# Reading a nanobody's interface with a GIY-YIG domain-containing protein

The starting design is a 122-residue nanobody that sits across a strand and a helix of a bacterial GIY-YIG domain-containing protein. All structures and outcomes here are computed, so even plausible effects on binding remain unmeasured predictions.

Target sequence: MVSRASEASRGPPHIVYYVYILQCSDTSFYVGSTTNLEDRVLAHNAGRGSAYTSKRRPVRLMYMEHFETEAEAVKRERQLKRWSAEKKRSLISGDIQTLKRLSKRYRD

Starting nanobody: QVQLQESGGGLVQAGGSLRLSCAASGRTFGTVLIGWFRQAPGKEREFVAAVIWLGDITYNADSVKGRFTISRDNAKNTVSLQMNSLKPEDTAVYYCAAIPPRGSSGEYTHYWGQGTQVTVSS

A model of the two together, with the target as the first chain:
Amino acid sequence: MVSRASEASRGPPHIVYYVYILQCSDTSFYVGSTTNLEDRVLAHNAGRGSAYTSKRRPVRLMYMEHFETEAEAVKRERQLKRWSAEKKRSLISGDIQTLKRLSKRYRD
Amino acid sequence: QVQLQESGGGLVQAGGSLRLSCAASGRTFGTVLIGWFRQAPGKEREFVAAVIWLGDITYNADSVKGRFTISRDNAKNTVSLQMNSLKPEDTAVYYCAAIPPRGSSGEYTHYWGQGTQVTVSS
Repeated sequence: MVSRASEASRGPPHIVYYVYILQCSDTSFYVGSTTNLEDRVLAHNAGRGSAYTSKRRPVRLMYMEHFETEAEAVKRERQLKRWSAEKKRSLISGDIQTLKRLSKRYRD
Repeated sequence: QVQLQESGGGLVQAGGSLRLSCAASGRTFGTVLIGWFRQAPGKEREFVAAVIWLGDITYNADSVKGRFTISRDNAKNTVSLQMNSLKPEDTAVYYCAAIPPRGSSGEYTHYWGQGTQVTVSS
């Protein structure tokens, strides 16, 4: 026997919301959001992603962030869409700089 | 939340090949990069190779360029490092690392495997 509150709280699987940046064939960037990143990238490359990317295939995934809620992901997507290409490149390169930092000495 | 287990290390003669594997388990939350690092005795840990999620874009250290190939198998949730034309200078403990994407929590946590020894004899 379950109450309405108990069923809701035991609930559904966690949904992860992604915000992502693609680099298009003309080197421009596309920002989107999705709950299934792999399928979405495939759709873009099949010409079913957006009008912008369909004309600029192939596209490559360059960056992603994850969020626990749709509202957070939508807010971030809108923010990143307004950023310049230079600022998007800086965000992308930050992940590589993190890799380089992991190469530094870590013992005391 | 992510556990990493390396395998495939061992002893090999110079010029030989080895393939390392890194199995990821737990919640991988769309890890942005999975990569390999190595540490030889008395040296700093250094970057070897990494792949962006979905396996399309790779990065290699200059010292291994053209000899090592990183690849990802999404179905098995594994990343492999194919090491060809091995040199004694490649002798090290090899570590797998996962770097999760940035997100709403602001948390940023690296995950490391325990390492696997690769020894290249002359």

Numbering runs sequentially along each chain and follows no antibody scheme. The nanobody's CDR2 and part of CDR3 lie along the target strand from Arg60 to His66. Its Leu33, Phe37, Phe47 and Ile99 gather around the target's Leu99, in the helix spanning Asp95 to Ser103. Every substitution is in the nanobody, and each design is compared with the parent sequence, the best one so far.

## 1. What does I52Q do in CDR2?

Predicted affinity is lower, and the parent sequence stays. Ile52 only grazes the target's Leu61 and Met62, and with glutamine the complex cannot be modelled reliably. A polar amide may be a poor match for these hydrophobic neighbours.

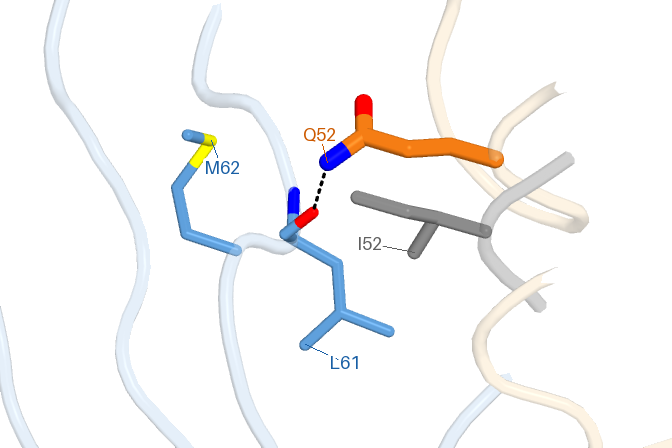
I52Q beside the target's Leu61 and Met62, with the old side chain gray, the new one orange and target residues blue. Dashes in these pictures mark polar contacts in a single prediction; the text goes by what most predictions agree on, which may be fewer bonds.

## 2. How does I52W+G103W fare?

The pair lowers predicted affinity and is dropped. Ile52 lightly contacts the target's Leu61 and Met62, while Gly103 in CDR3 brushes its His66 and Phe67. The tryptophan design has no dependable pose. Crowding is plausible, though either ring could be responsible.

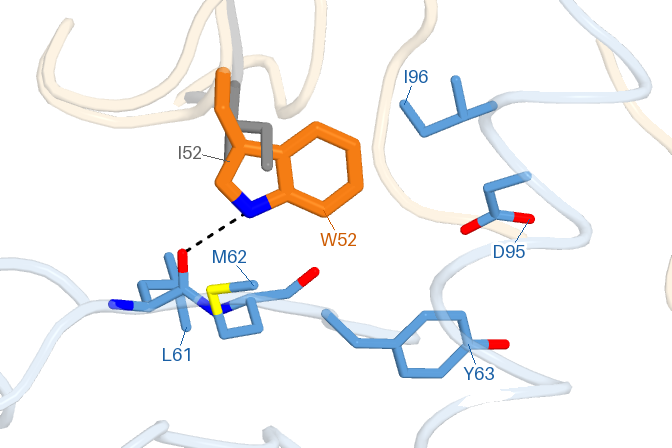
I52W among the target's Leu61, Met62 and Tyr63.

## 3. What happens with P101Y+G103Y in CDR3?

Predicted affinity is lower, so neither is kept. Pro101 rests against the target's Met64, Glu65 and His66, with Gly103 just reaching His66 and Phe67. Replacing rigid proline and flexible glycine together may reshape the loop, but the new placement is too uncertain to tell.

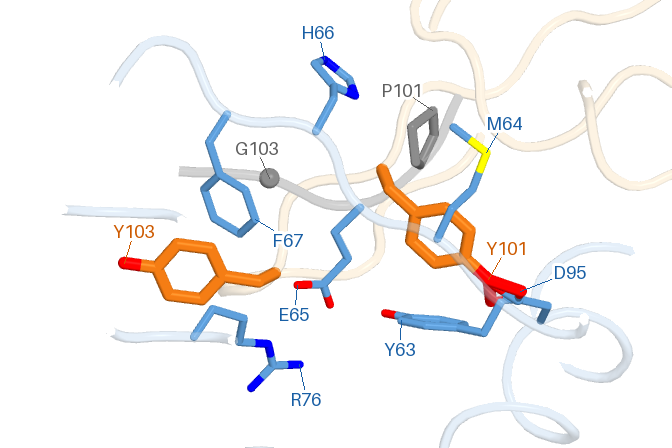
P101Y+G103Y near the target's Met64, Glu65, His66 and Phe67.

## 4. What comes of I99L in CDR3?

Predicted affinity is higher, and this design becomes the parent sequence. The nanobody's Ile99 lies against the target's Leu99 and Leu102, whereas leucine meets Asp95, Thr98 and Leu99. Leucine branches farther from the backbone, which may fit this stretch of helix better.

In the framework, Arg45 gains packing and a backbone hydrogen bond with the target's Ser103, and Phe47 moves from the target's Leu99 to Ile96. Pro101 loses contact with the target's Glu65.

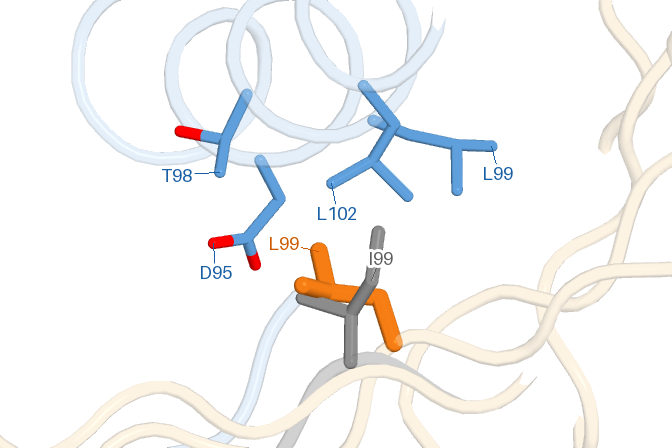
I99L against the target's Asp95, Thr98, Leu99 and Leu102.

## 5. What is the effect of G30I+P101R?

This design has lower predicted affinity and is set aside. In the parent sequence, Gly30 in CDR1 has no consistent partner, and Pro101 contacts the target's Met64 and His66. Both substitutions add bulk, but without a trustworthy pose the contacts offer no explanation.

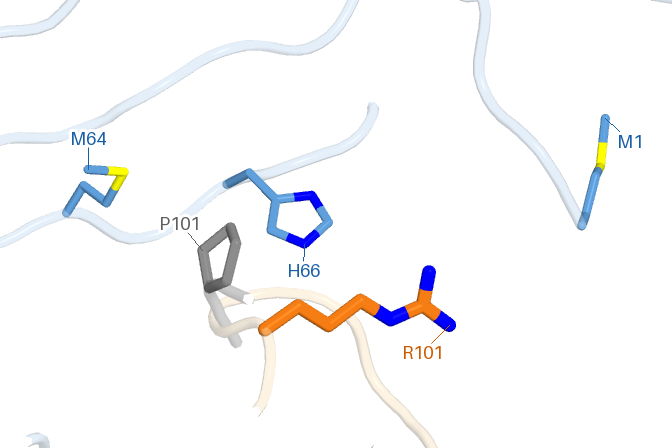
P101R near the target's Met64 and His66, with the variant laid onto the parent's pose.

## 6. How does D56A+P101L+S104N+Y108W compare?

Predicted affinity is far lower, and the parent sequence stands. Asp56 in CDR2 skims the target's Arg60, Pro101 meets Met64 and His66, and Tyr108 leans on Thr98. Ser104 touches the target's Phe67 and shares a backbone hydrogen bond with His66. No clear arrangement emerges for the variant, and the loss cannot be assigned to any one substitution.

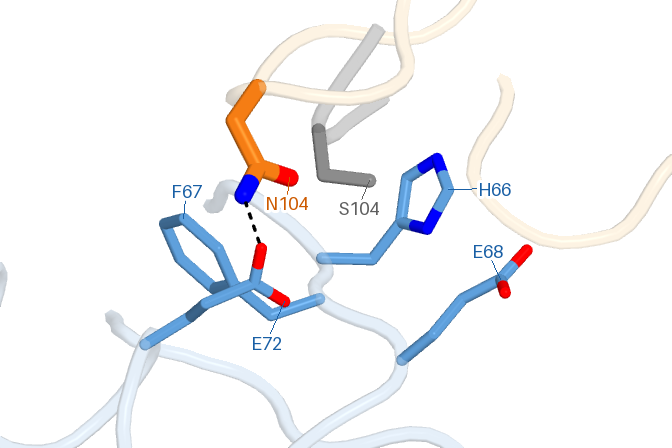
S104N beside the target's His66, Phe67, Glu68 and Glu72.

## 7. What does I52V change?

Valine gives lower predicted affinity and is not kept. In the current parent sequence, Ile52 nestles against the target's Leu61 and Met62, but valine, one carbon smaller, hardly reaches Leu61. Pro101 regains the target's Glu65, while Arg45 loses its packing against Ser103. Together with the earlier designs, this suggests that position 52 needs a hydrophobic side chain of about isoleucine's size.

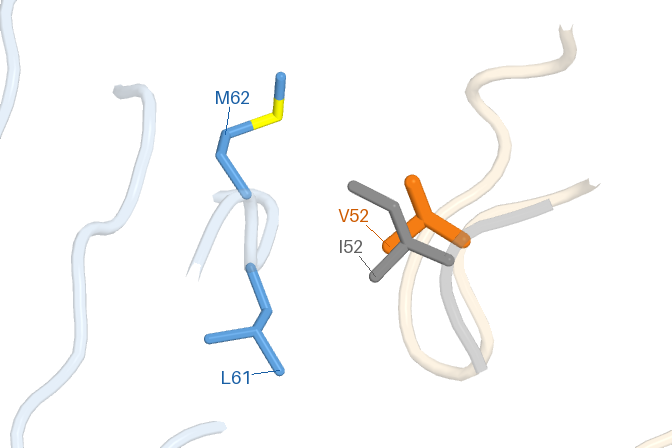
I52V next to the target's Leu61 and Met62.

## 8. Where does L99I+Y108T lead?

It leads to lower predicted affinity, so the parent sequence is retained. The restored isoleucine trades the target's Asp95 for Leu102, and Thr108 loses the tyrosine's contact with Thr98. Arg45 gives up the target's Ser103 for a hydrogen bond to the Leu102 backbone, among other shifts along the helix. The result agrees with a preference for leucine at nanobody position 99, although the smaller residue at 108 may contribute.

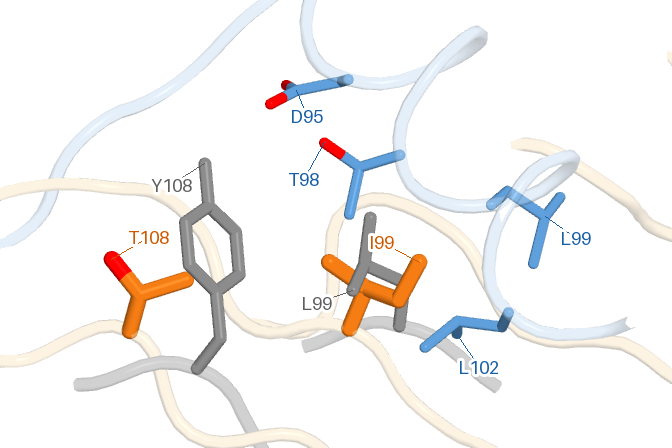
L99I+Y108T along the target's Asp95, Thr98, Leu99 and Leu102.

## 9. What does P101R do alone?

Predicted affinity is lower, and proline stays. Where Pro101 contacts the target's Met64 and His66, arginine lies along Tyr63 and Glu65, hydrogen-bonds to Tyr63 and, through the backbone, to His66, and forms a salt bridge with Asp95. The pose also shifts, with Phe37 gaining the target's Leu102 and Arg45 losing Ser103. In this setting, the new polar contacts apparently do not repay the rearrangement.

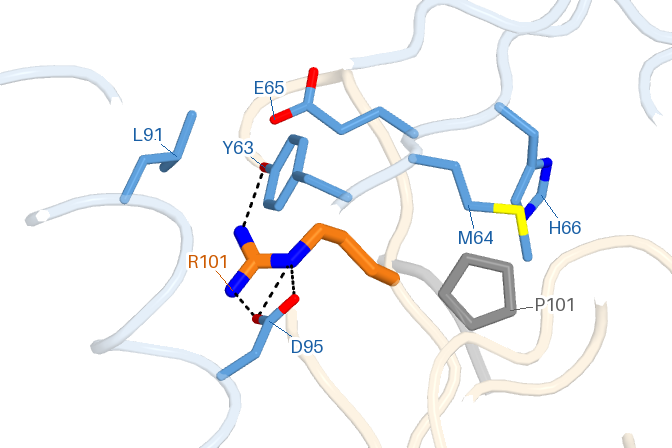
P101R among the target's Tyr63, Met64, Glu65, His66 and Asp95.

## 10. How does L33I+L54V turn out?

Predicted affinity comes out lower, and both leucines remain. Leu33 in CDR1 fits against the target's Asp95, Ile96 and Leu99, while Leu54 in CDR2 covers Leu37 and Glu38 on another helix. The variant's position is unresolved. Both replacements branch close to the backbone and may fill these sites less well.

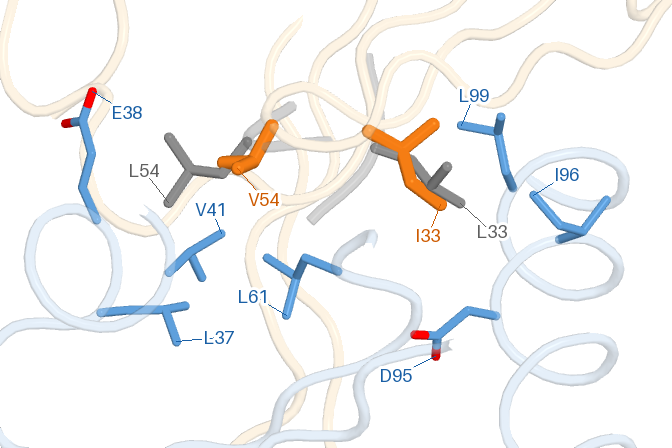
L33I+L54V with the target's Leu37, Glu38, Asp95, Ile96 and Leu99.

## 11. What follows from L33V+I57E?

Lower predicted affinity follows, and the design is discarded without a reliable pose. Valine shortens the side chain facing the target's Asp95, Ile96 and Leu99. Glutamate puts a charge where Ile57 lies across the target's Arg60 and Met62. It could in principle pair with that arginine, but lost hydrophobic packing at either site may matter more.

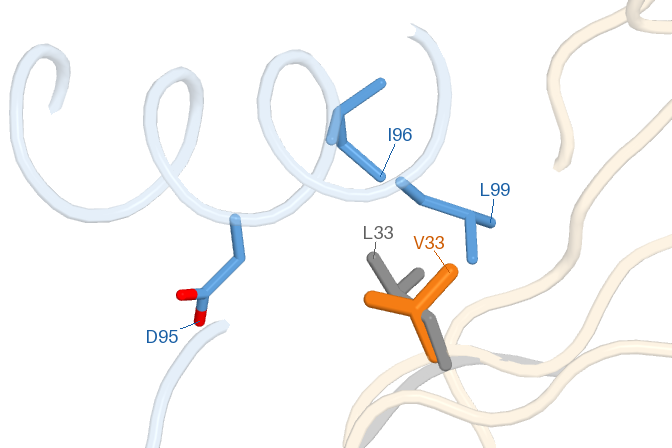
L33V facing the target's Asp95, Ile96 and Leu99.

## 12. What happens with R102T in CDR3?

Predicted affinity is far lower, so arginine is kept. Arg102 makes a backbone-to-backbone hydrogen bond with the target's His66, and the threonine design cannot be placed with confidence. Threonine has the same backbone groups, so that contact alone does not explain the drop. Loop shape or the lost positive charge may be involved.

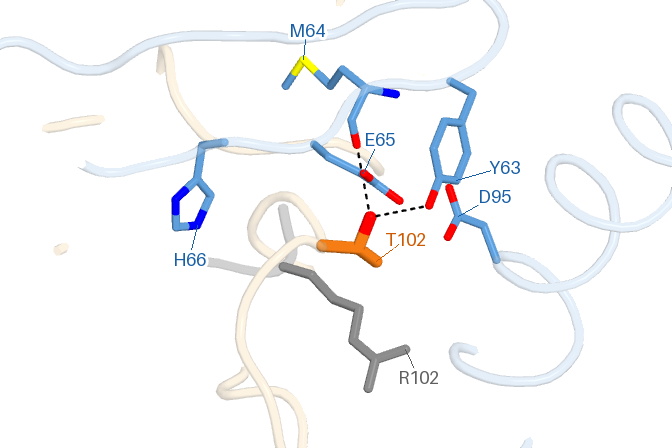
R102T near the target's Tyr63 to His66 and Asp95.

## 13. How does L54F perform?

Phenylalanine lowers predicted affinity and is not carried forward. Leu54 sits against the target's Leu37 and Glu38, whereas the variant yields no convincing pose. The site stays hydrophobic, so the ring's size or flat shape may be the difficulty.

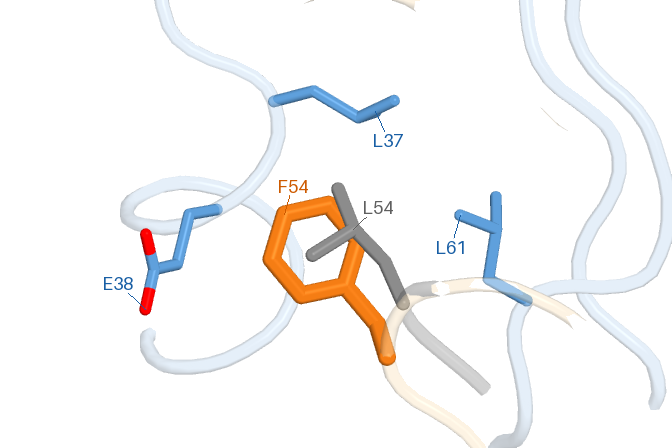
L54F beside the target's Leu37, Glu38 and Leu61.

## 14. What results from L99G+P101V?

This design has far lower predicted affinity, leaving the parent sequence in place. Glycine removes the side chain that meets the target's Asp95, Thr98 and Leu99, and valine replaces the proline beside Met64 and His66. The pose is uncertain. Lost packing and a looser CDR3 are plausible causes that cannot be separated here.

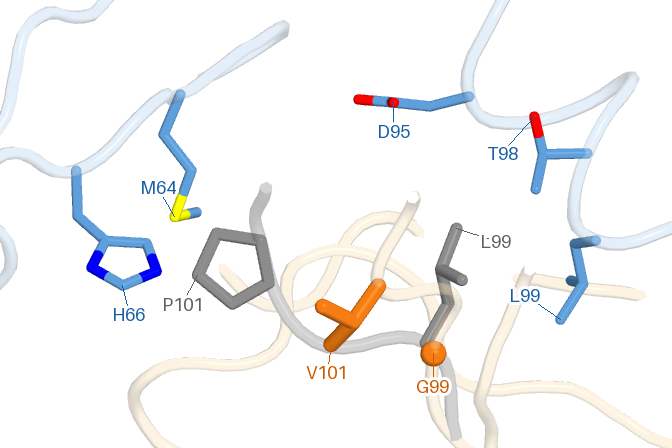
L99G+P101V near the target's Met64, His66, Asp95, Thr98 and Leu99, with the variant laid onto the parent's pose.

## 15. What does G30I+T31L+P101R+H110D do?

Predicted affinity is far higher, and all four enter the parent sequence. Ile30 reaches the target's His66, where glycine had no steady partner, and neighbouring Phe29 joins it. Arg101 replaces proline's packing with contacts to the target's Tyr63 and Glu65, hydrogen bonds to Tyr63 and the Met64 backbone, and a salt bridge to Asp95. Phe37 gains the target's Leu102, while Arg45 loses Ser103 and Phe47 loses Ile96.

Predicted affinity is lower with P101R alone and with G30I+P101R, so the gain appears to need T31L, H110D or both. Their contacts do not show why: Leu31 only grazes the target's Met64, as threonine does, and Asp110 touches Leu102, as histidine does.

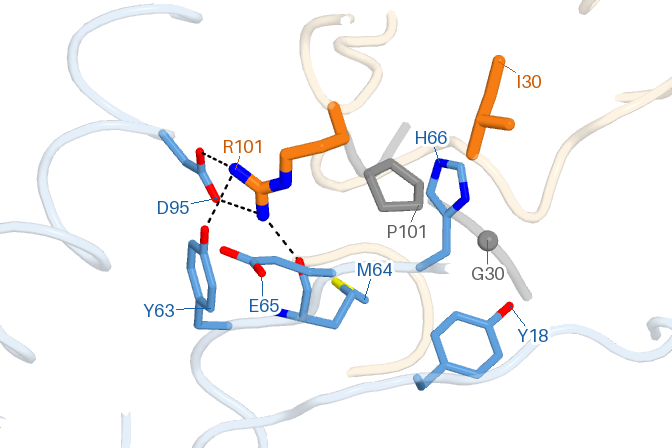
G30I+P101R with the target's Tyr18, Tyr63 to His66 and Asp95.

## 16. How does Y108V+D110I fare in CDR3?

Predicted affinity is higher, and both are kept. Tyr108 has no stable contact in this parent sequence, whereas valine meets the target's Leu102. Asp110 touches only that leucine, but isoleucine spans the target's Leu99, Leu102 and Ser103. Phe47 regains the target's Ile96, Trp112 moves from Leu102 to Ser103, and Phe37 leaves Leu102. Aliphatic side chains probably suit this leucine-rich helix face, though neither substitution is tested alone.

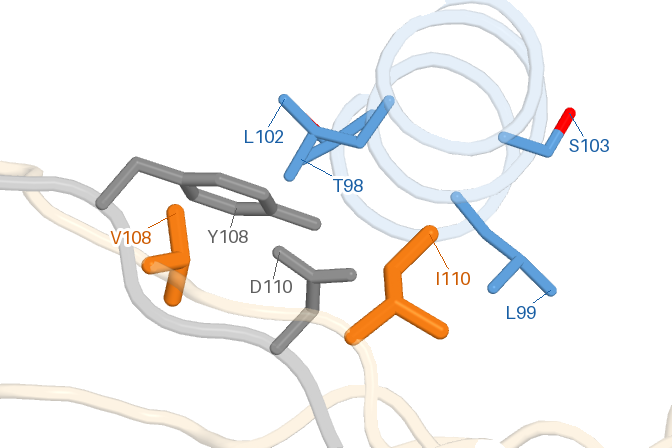
Y108V+D110I against the target's Thr98, Leu99, Leu102 and Ser103.

## What does this target want from a binder?

Design 16 is the best overall, with a confidently modelled interface and far higher predicted affinity than the start. It carries G30I+T31L+I99L+P101R+Y108V+D110I, with position 110 originally a histidine.

Final nanobody: QVQLQESGGGLVQAGGSLRLSCAASGRTFILVLIGWFRQAPGKEREFVAAVIWLGDITYNADSVKGRFTISRDNAKNTVSLQMNSLKPEDTAVYYCAALPRRGSSGEVTIYWGQGTQVTVSS

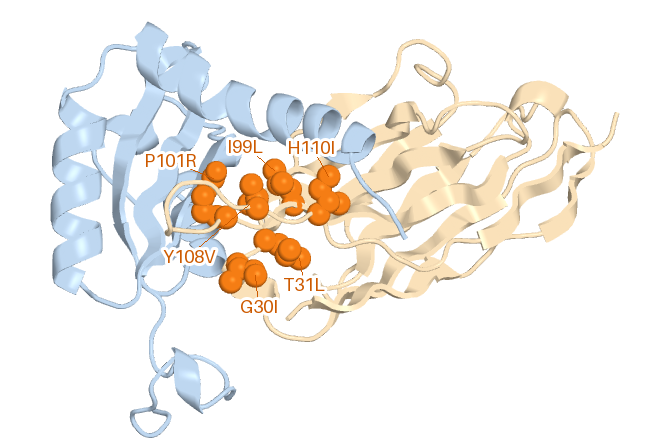
The final complex, with the target pale blue, the nanobody pale orange and side chains that differ from the start as orange spheres.

The predictions favor hydrophobic cover for the target helix bearing Ile96, Leu99 and Leu102. The nanobody supplies it through Leu33, Leu99, Val108 and Ile110, supported by framework residues Phe37 and Phe47.

Along the target strand, they favor nanobody Ile52 and Ile57 near Met62, with Phe29 and Ile30 at His66. Arg101 links that strand to the target's Asp95, but is favored only alongside the other substitutions of design 15. Arg102 is best retained. Elsewhere in the final model, nanobody Leu54 covers the target's Leu37, Asp56 pairs with Arg60, and Arg72 and Lys76 pair with Glu38.

The predictions argue against a polar or smaller residue at nanobody position 52, phenylalanine at 54 and threonine at 102. Designs with aromatics at 103, β-branched residues at 33 or glycine at 99 also have lower predicted affinity, though each carries another substitution that may share the blame.